Mutations in a nanobody designed against plasmid replication, integration and excision activator

The target was plasmid replication, integration and excision activator, with the sequence: MAIQSAIPVSFEAFFPRGAFVVGEVEPIVKWSDDGQRQGQDLDKNSGHPLWQVRVIDADPDAKKGQGEVTIKIASISEPQLPPELNGLPFRPALFEGLTVTPYVKEGQGRPRVAYSLRAREMKPAPKPRGSE

The starting nanobody, numbered sequentially along its chain, was: QVQLQESGGGLVQAGGSLRLSCAASGRTSDLFWMGWFRQAPGKEREFVATVILYVNRTVYADFVKGRFTLSRDNAKNMVYLQMNSLKPEDTAVYYCGAQDADDLSLNDLEGIYWGQGTQVTVSS

Computed backbone of the complex, before any changes:
Amino acid sequence: MAIQSAIPVSFEAFFPRGAFVVGEVEPIVKWSDDGQRQGQDLDKNSGHPLWQVRVIDADPDAKKGQGEVTIKIASISEPQLPPELNGLPFRPALFEGLTVTPYVKEGQGRPRVAYSLRAREMKPAPKPRGSE
Amino acid sequence: QVQLQESGGGLVQAGGSLRLSCAASGRTSDLFWMGWFRQAPGKEREFVATVILYVNRTVYADFVKGRFTLSRDNAKNMVYLQMNSLKPEDTAVYYCGAQDADDLSLNDLEGIYWGQGTQVTVSS
């Protein structure tokens, strides 16, 4: 079996301490080779418009500056943001149909592996139960 | 435990400026965010601005964006709120708040450390 470029992963395995959306849902803009805006980009598989959200990993062991990722969502309509956490600008979220595509990120120093994330759907995270 | 101490409040004319400070002490290494809320008489406490310490990202409420600037001093565990172009509607008690990452799983406000608040009064 050939390794696929987009690898399905479980939300719980990728975000074991949970995930928080910050900011707004933004459309992903498609650009021509000449740099002209061509509207919203589309997912090649579904044909649906692509959206993006910024997500913070709540894992306290995450290195600073590496705890924030962008997740792309293919959806006919703008995905609905989960509710804010009691007026804070953080929205507990879970992502269904999460896939990861690893790639080599070039930069200062040594090359390193980075991840491109997509999800089918963004949902509110369940509220935790009180202690039992 | 984390203790928060606000300072810098006072009386100022409309259009004026104030700089609020918040010092954090105690077990501060695991704080996820540190920021400002305010509460006017008869109203609920509302978000003003925060820095997300894990990623050093500042987030502002829509109603204060462009007038207030939040900054931090990592060496001193200090967060500052520079408030410019103040309006009478900004009159409130301003509270510093902070939360560590372990408390975010509660999905509510119960794990937030609060300061005692500092009064800001903006006169016409």
């Amino acid at each position: 079996m050939a390794i696929q470029s987009a690898i399905p992963v479980s939300f719980e395995a990728f975000f074991p301490r949970g995930a928080f959306v910050v900011g707004e849902v933004e459309p992903i803009v498609k650009w021509s080779d000449d740099g002209q805006r061509q509207g919203q980009d589309l997912d090649k598989n579904s044909g649906h418009p692509l959206w993006q959200v910024r997500v913070i990993d709540a894992d306290p062991d995450a290195k600073k500056g590496q705890g924030e990722v962008t997740i792309k969502i293919a959806s006919i309509s703008e995905p609905q943001l989960p509710p804010e956490l009691n007026g804070l600008p953080f929205r507990p979220a879970l992502f269904e149909g999460l896939t990861v595509t690893p790639y080599v990120k070039e930069g200062q120093g040594r090359p390193r592996v980075a991840y491109s994330l997509r999800a089918r759907e963004m949902k509110p995270a369940p509220k935790p139960r009180g202690s039992e | 435990q984390v203790q928060l101490q606000e300072s810098g409040g006072g009386l100022v004319q409309a259009g004026g400026s104030l700089r609020l400070s918040c010092a954090a002490s105690g077990r501060t290494s695991d704080l996820f965010w540190m920021g400002w809320f305010r509460q006017a008489p008869g109203k609920e406490r509302e978000f003003v601005a925060t820095v997300i310490l894990y990623v050093n990202r500042t987030v502002y409420a829509d109603f204060v964006k462009g007038r207030f600037t939040l900054s931090r001093d990592n060496a001193k565990n200090m967060v500052y709120l520079q408030m410019n172009s103040l309006k009478p509607e900004d009159t409130a008690v301003y509270y510093c708040g902070a939360q560590d990452a372990d408390d975010l799983s509660l999905n509510d406000l119960e794990g937030i450390y609060w300061g005692q608040g500092t009064q800001v009064t903006v006169s016409s």

All structures and changes in binding described here were computed, and none was measured.

Design 1 carried the binder mutation L106S, which left predicted affinity about the same. L106, in CDR3, only grazed target P128, and serine did likewise, suggesting that the larger hydrophobic side chain contributed little. The starting sequence remained the parent, the best design so far and the basis for further mutations.

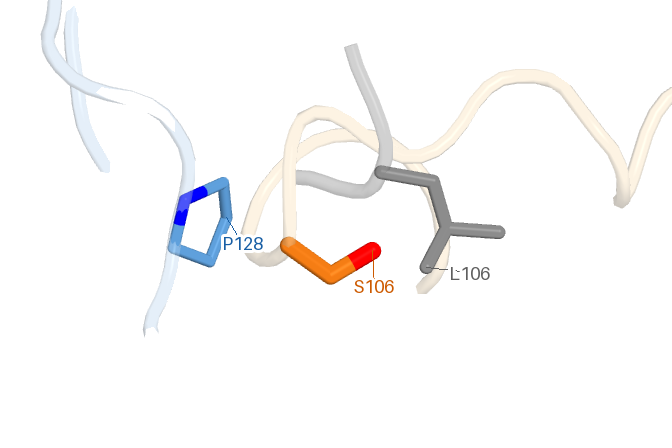
L106S is shown beside target P128, with the old side chain in gray, the new one in orange and the target in blue. Only one of the repeated predictions is pictured each time, with dashes for its possible hydrogen bonds; the discussion ignores those that don't recur across predictions.

Design 2, L53V+S105A+L106Y, was predicted to bind about as well as the parent and was set aside. Neither leucine nor valine at CDR2 position 53 made steady contact with the target. In CDR3, alanine gave up the marginal contact of S105 with target P128, while tyrosine at 106, despite its size, only brushed that proline.

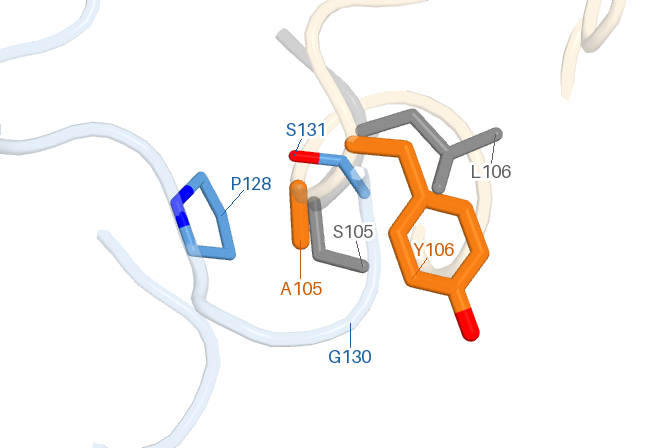
L106Y and S105A are shown with target P128, G130 and S131.

With L53G, design 3 showed no appreciable change in computed binding, and the parent was kept. Position 53 had no stable target contact before or after, which probably explains why its side chain was dispensable. Binder T50 stopped packing against target P89, at no evident cost.

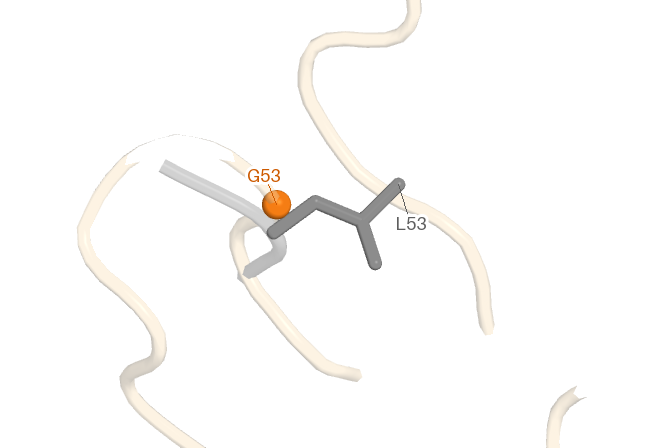
L53G is shown, with no target residue near enough to be drawn.

Predicted affinity fell with F32L in design 4, which was discarded. In the parent, this CDR1 phenylalanine rested against target I56, whereas the mutant could not be placed reliably on the target. Leucine is also hydrophobic, so the size or flat face of the ring may have mattered, although the uncertain structure could not confirm this.

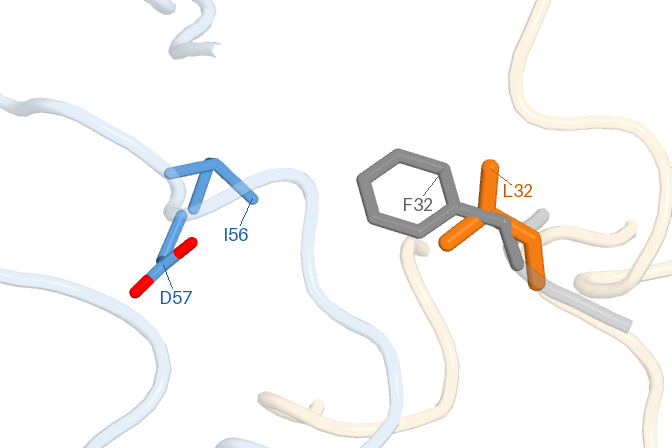
F32L is shown with target I56 and D57.

Design 5, D108T, had much the same predicted affinity as the parent and was not retained. D108 in CDR3 lightly touched target L85 and N86, and threonine kept only the touch on L85. The negative charge appeared unimportant here.

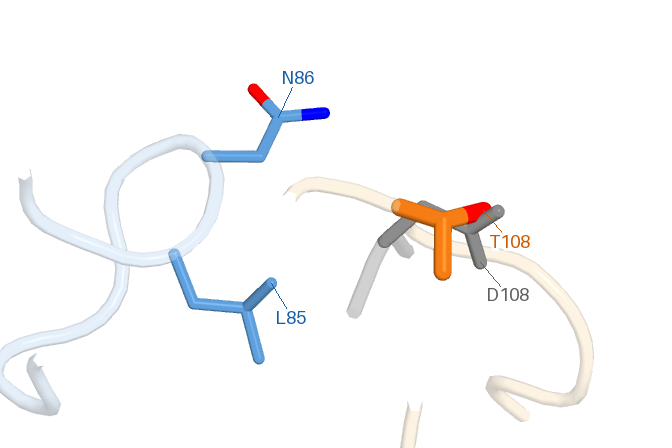
D108T is shown with target L85 and N86.

Design 6, Y54H+L106S+N107P, was predicted to bind better and became the parent. In CDR2, histidine preserved the packing of Y54 against target P60 and added a hydrogen bond to the backbone of target D57. In CDR3, position 106 exchanged its glancing contact with target P128 for a hydrogen bond from its own backbone to target N86. N107 had packed against target P128, whereas proline only skimmed target N86 and K127. The nanobody also shifted, bringing its F32 against target F20 and its T50 against target F90. L106S alone had been neutral, but the gain could not be assigned to any one mutation and may have reflected the new fit as a whole.

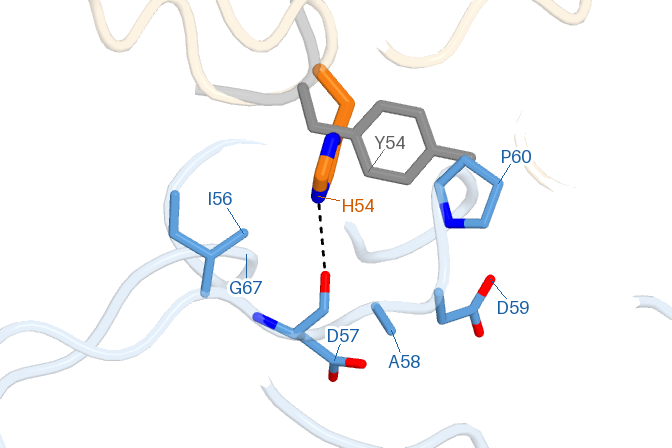
Y54H is shown with target I56, D57, A58, D59, P60 and G67.

H54N made design 7 a poorer predicted binder, so histidine stayed. Asparagine still lay against target P60 and hydrogen-bonded to the backbone of target D57, and it also bonded to the backbone of target D59. The contacts therefore did not explain the loss. A ring may cover proline better than a small amide does, and an added hydrogen bond need not repay the cost of removing water from polar groups.

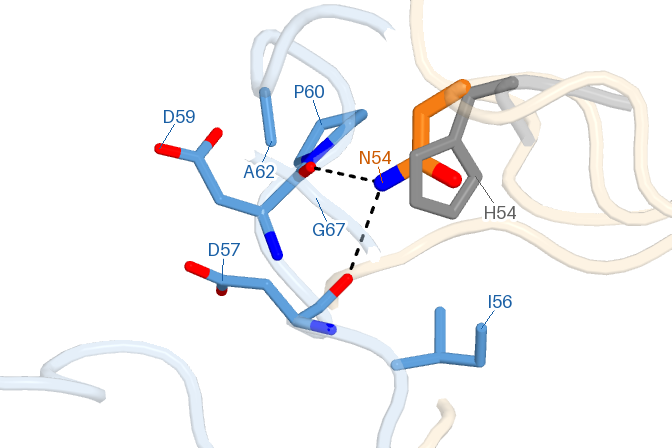
H54N is shown among target residues including D57, D59 and P60.

Computed binding went down sharply in design 8, V55Y+R57H, and both mutations were dropped. In the parent's CDR2, V55 fitted against target I56, G67 and E68, while R57 formed a salt bridge with target E68 despite the nearby positive charge of target R54. No dependable bound structure emerged for the mutant. Tyrosine may have crowded the valine site, and the shorter, mostly neutral histidine would be a weak substitute in the salt bridge, but these effects were not separated.

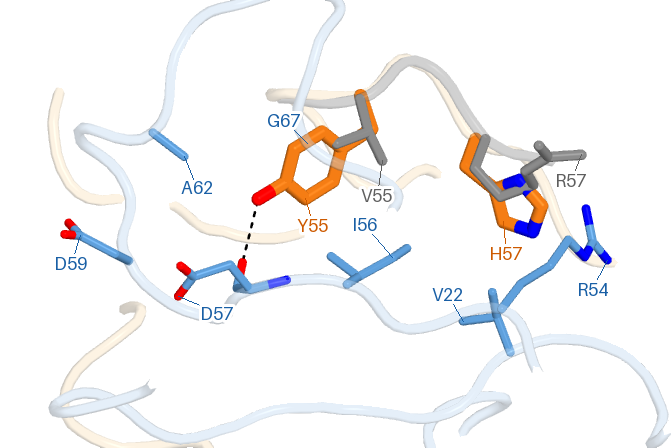
V55Y and R57H are shown among target residues including V22, R54, I56 and G67.

Design 9, D102E+L109P, left computed binding essentially level and did not replace the parent. D102 in CDR3 had formed a salt bridge with target R17, but glutamate, although equally charged, found no steady partner. Proline reduced the packing of L109 against target N86 to a light touch, and the backbone hydrogen bond from binder S106 to that asparagine disappeared. These contacts seemed individually modest, as is common for polar interactions that compete with water.

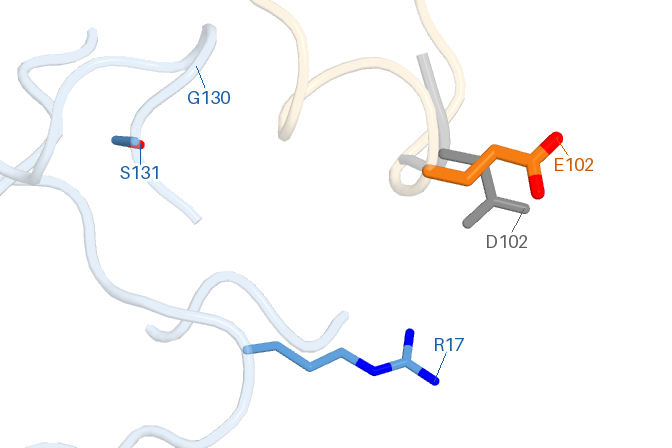
D102E is shown with target R17, G130 and S131.

Predicted affinity was lower for design 10, V55M, and valine was kept. Methionine met the same target residues, I56, G67 and E68, so no lost partner accounted for the result. The site plausibly suited a compact, branched side chain better than a long, flexible one, a reading also consistent with the design containing V55Y.

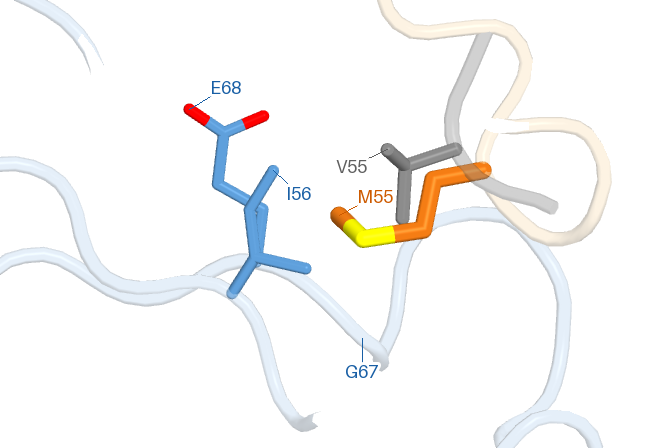
V55M is shown with target I56, G67 and E68.

Design 11, F32S+R57L+L104P, was predicted to bind far worse and was rejected. In the parent, F32 lay against target F20 and A58, R57 paired with target E68, and L104 in CDR3 also leaned on target F20. The mutant's position on the target was too uncertain to interpret. Removing an aromatic ring and a charge while constraining CDR3 with proline probably weakened several parts of the interface, though the share of each mutation was unknown.

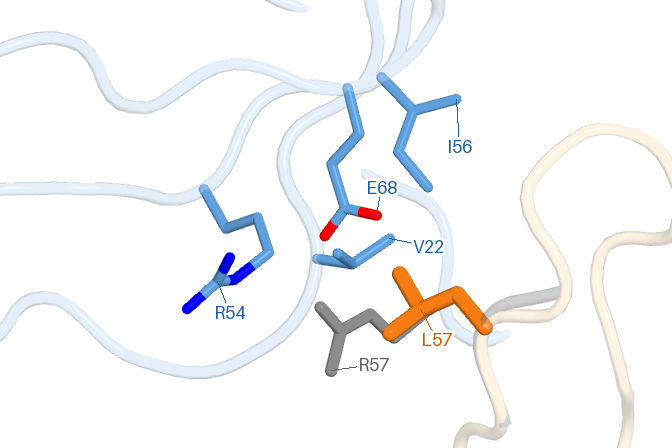
R57L is shown with target V22, R54, I56 and E68, with the mutant superimposed on the parent's pose.

In design 12, D102K+D108S, predicted affinity hardly moved, and the parent stood. Lysine lost the salt bridge to target R17 and made no lasting contact in its place. Serine at 108 only grazed target N86, and the backbone hydrogen bonds to that residue from binder positions 106 and 108 were both lost. Tolerance of a charge reversal was further evidence that the pairing with target R17 contributed little.

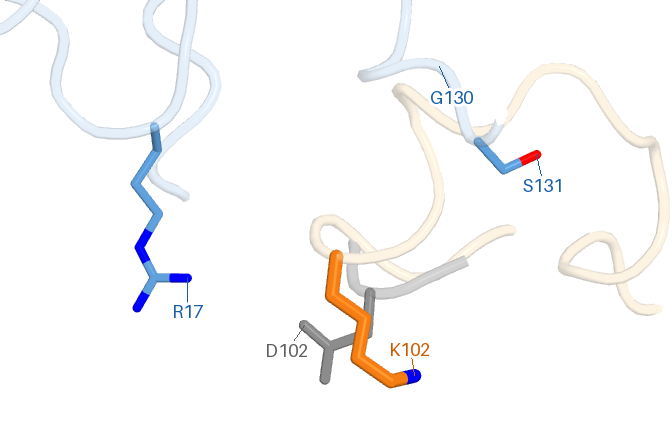
D102K is shown with target R17, G130 and S131.

Predicted affinity rose with D103H+S105F, making design 13 the new parent. CDR3 position 103 had no steady target contact as either aspartate or histidine. S105 had packed only against target P128, whereas phenylalanine reached across target F20, A58, L85, P92 and P128. Covering this nonpolar patch with a large ring was the likelier source of the gain, although an effect of removing the charge at 103 could not be excluded.

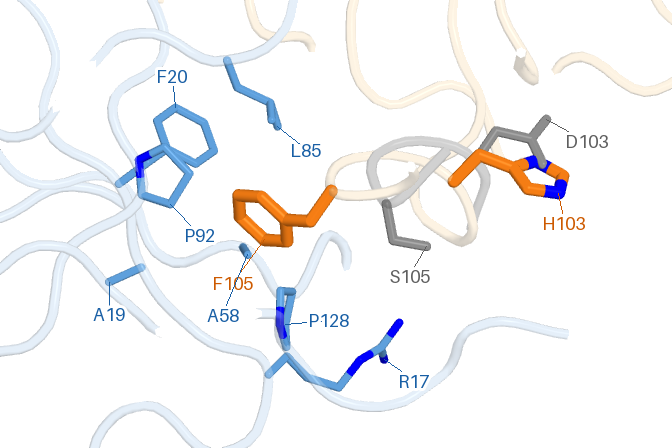
S105F and D103H are shown among target residues including F20, A58, L85, P92 and P128.

Design 14, A101P+L104Q+F105T, was a poorer predicted binder and was not carried forward. Proline maintained the contact of A101 with target P60. Glutamine traded the packing of L104 against target F20 for contact with target A58, including a hydrogen bond to its backbone. Threonine merely brushed target F20, leaving the broad patch that F105 had covered. Lost hydrophobic packing probably outweighed the new hydrogen bond, but no mutation was tested alone.

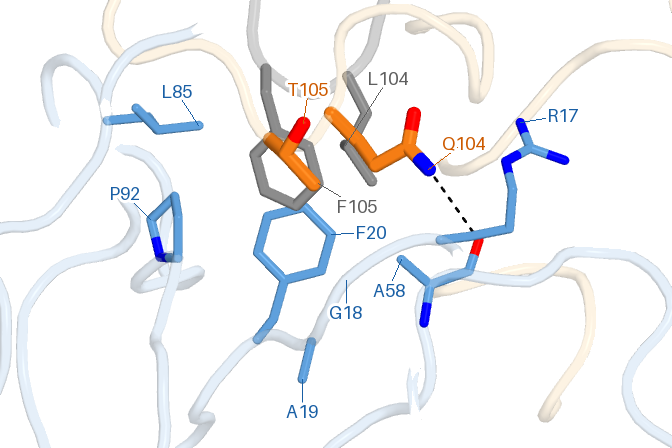
F105T and L104Q are shown among target residues including F20, A58, L85 and P92.

P107D, in design 15, made little difference to computed binding and was not adopted. Proline had been in marginal contact with target N86 and K127, while aspartate packed against that lysine and formed a salt bridge with it. Pairing with a flexible loop lysine may have returned no more than it cost in hydration and mobility.

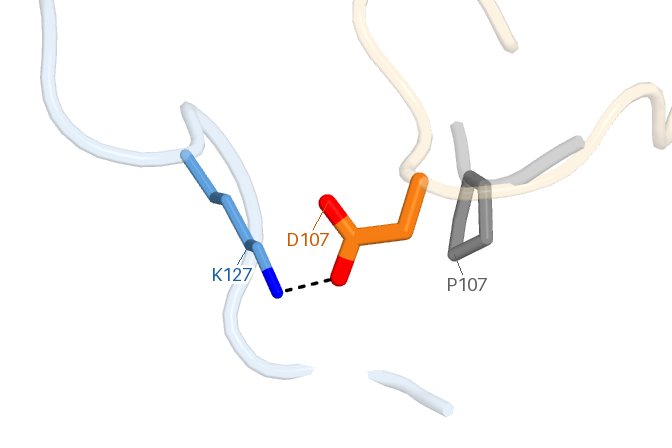
P107D is shown with target K127.

Computed binding went up with Q99S, and design 16 became the parent. Q99 in CDR3 had only just reached target L88, and serine made no steady contact, so the benefit appeared indirect. Binder F32 gained packing against target I56 and F90, and framework F37 against target G87, while binder A101 lost its contact with target P60. The smaller side chain may have let the binder's aromatic residues settle more closely onto the target.

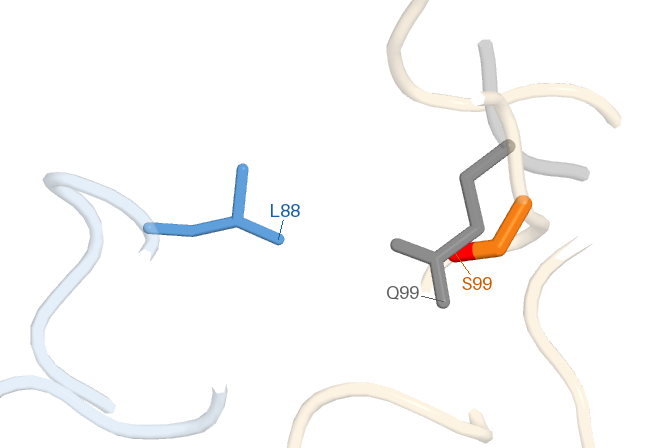
Q99S is shown with target L88.

Design 17, P107Q, had higher predicted affinity than its parent and was kept. Proline had lightly touched target L85 and N86, whereas glutamine packed against target N86 and hydrogen-bonded to its backbone. Its longer side chain may have placed an amide where the original asparagine could not, and neither proline nor aspartate offered a side-chain hydrogen-bond donor. Binder F105 also gained contact with target K127.

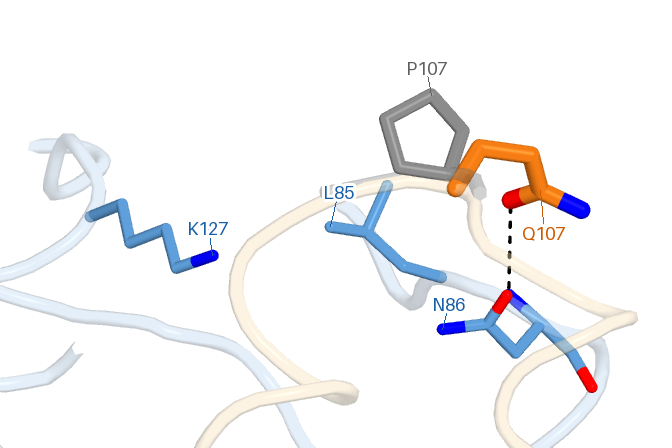
P107Q is shown with target L85, N86 and K127.

Design 17 was the best overall and was predicted to bind far better than the starting nanobody, with a confidently modelled interface. It carried Y54H+Q99S+D103H+S105F+L106S+N107Q, giving the sequence: QVQLQESGGGLVQAGGSLRLSCAASGRTSDLFWMGWFRQAPGKEREFVATVILHVNRTVYADFVKGRFTLSRDNAKNMVYLQMNSLKPEDTAVYYCGASDADHLFSQDLEGIYWGQGTQVTVSS

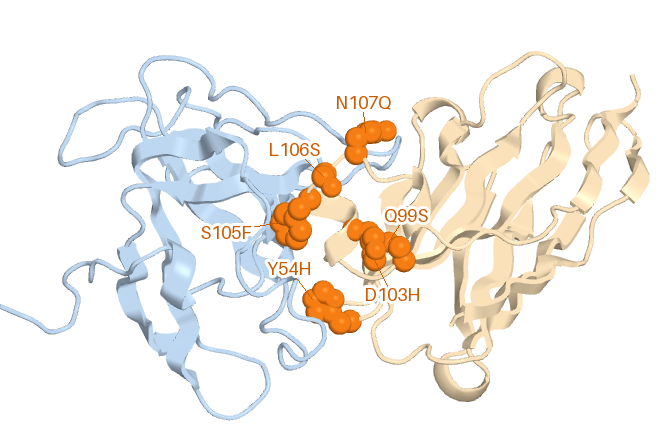
The final complex is shown with the target in pale blue, the binder in pale orange and the side chains that differ from the start as orange spheres.

Taken together, the predictions favored broad hydrophobic coverage of target F20, I56 and A58 and of the target loop containing L88, P89 and F90. Phenylalanines at binder positions 32 and 105 and leucine at 104 suited this surface, supported by W33, F37, F47, T50, I52 and V59, which were never varied. In CDR2, the preferred residues were histidine at 54 against the target backbone and P60, compact valine at 55 and, on evidence from combined mutations only, arginine at 57 opposite target E68. In CDR3, the predictions favored a small residue at 99 and glutamine at 107 reaching the backbone of target N86. Binder positions 53, 102, 106, 108 and 109 tolerated change, and salt bridges to target R17 or K127 brought no clear predicted benefit. The changes to avoid were smaller side chains at binder positions 32, 54 and probably 105, bulkier ones at 55, and the exchange of nonpolar packing for an extra hydrogen bond.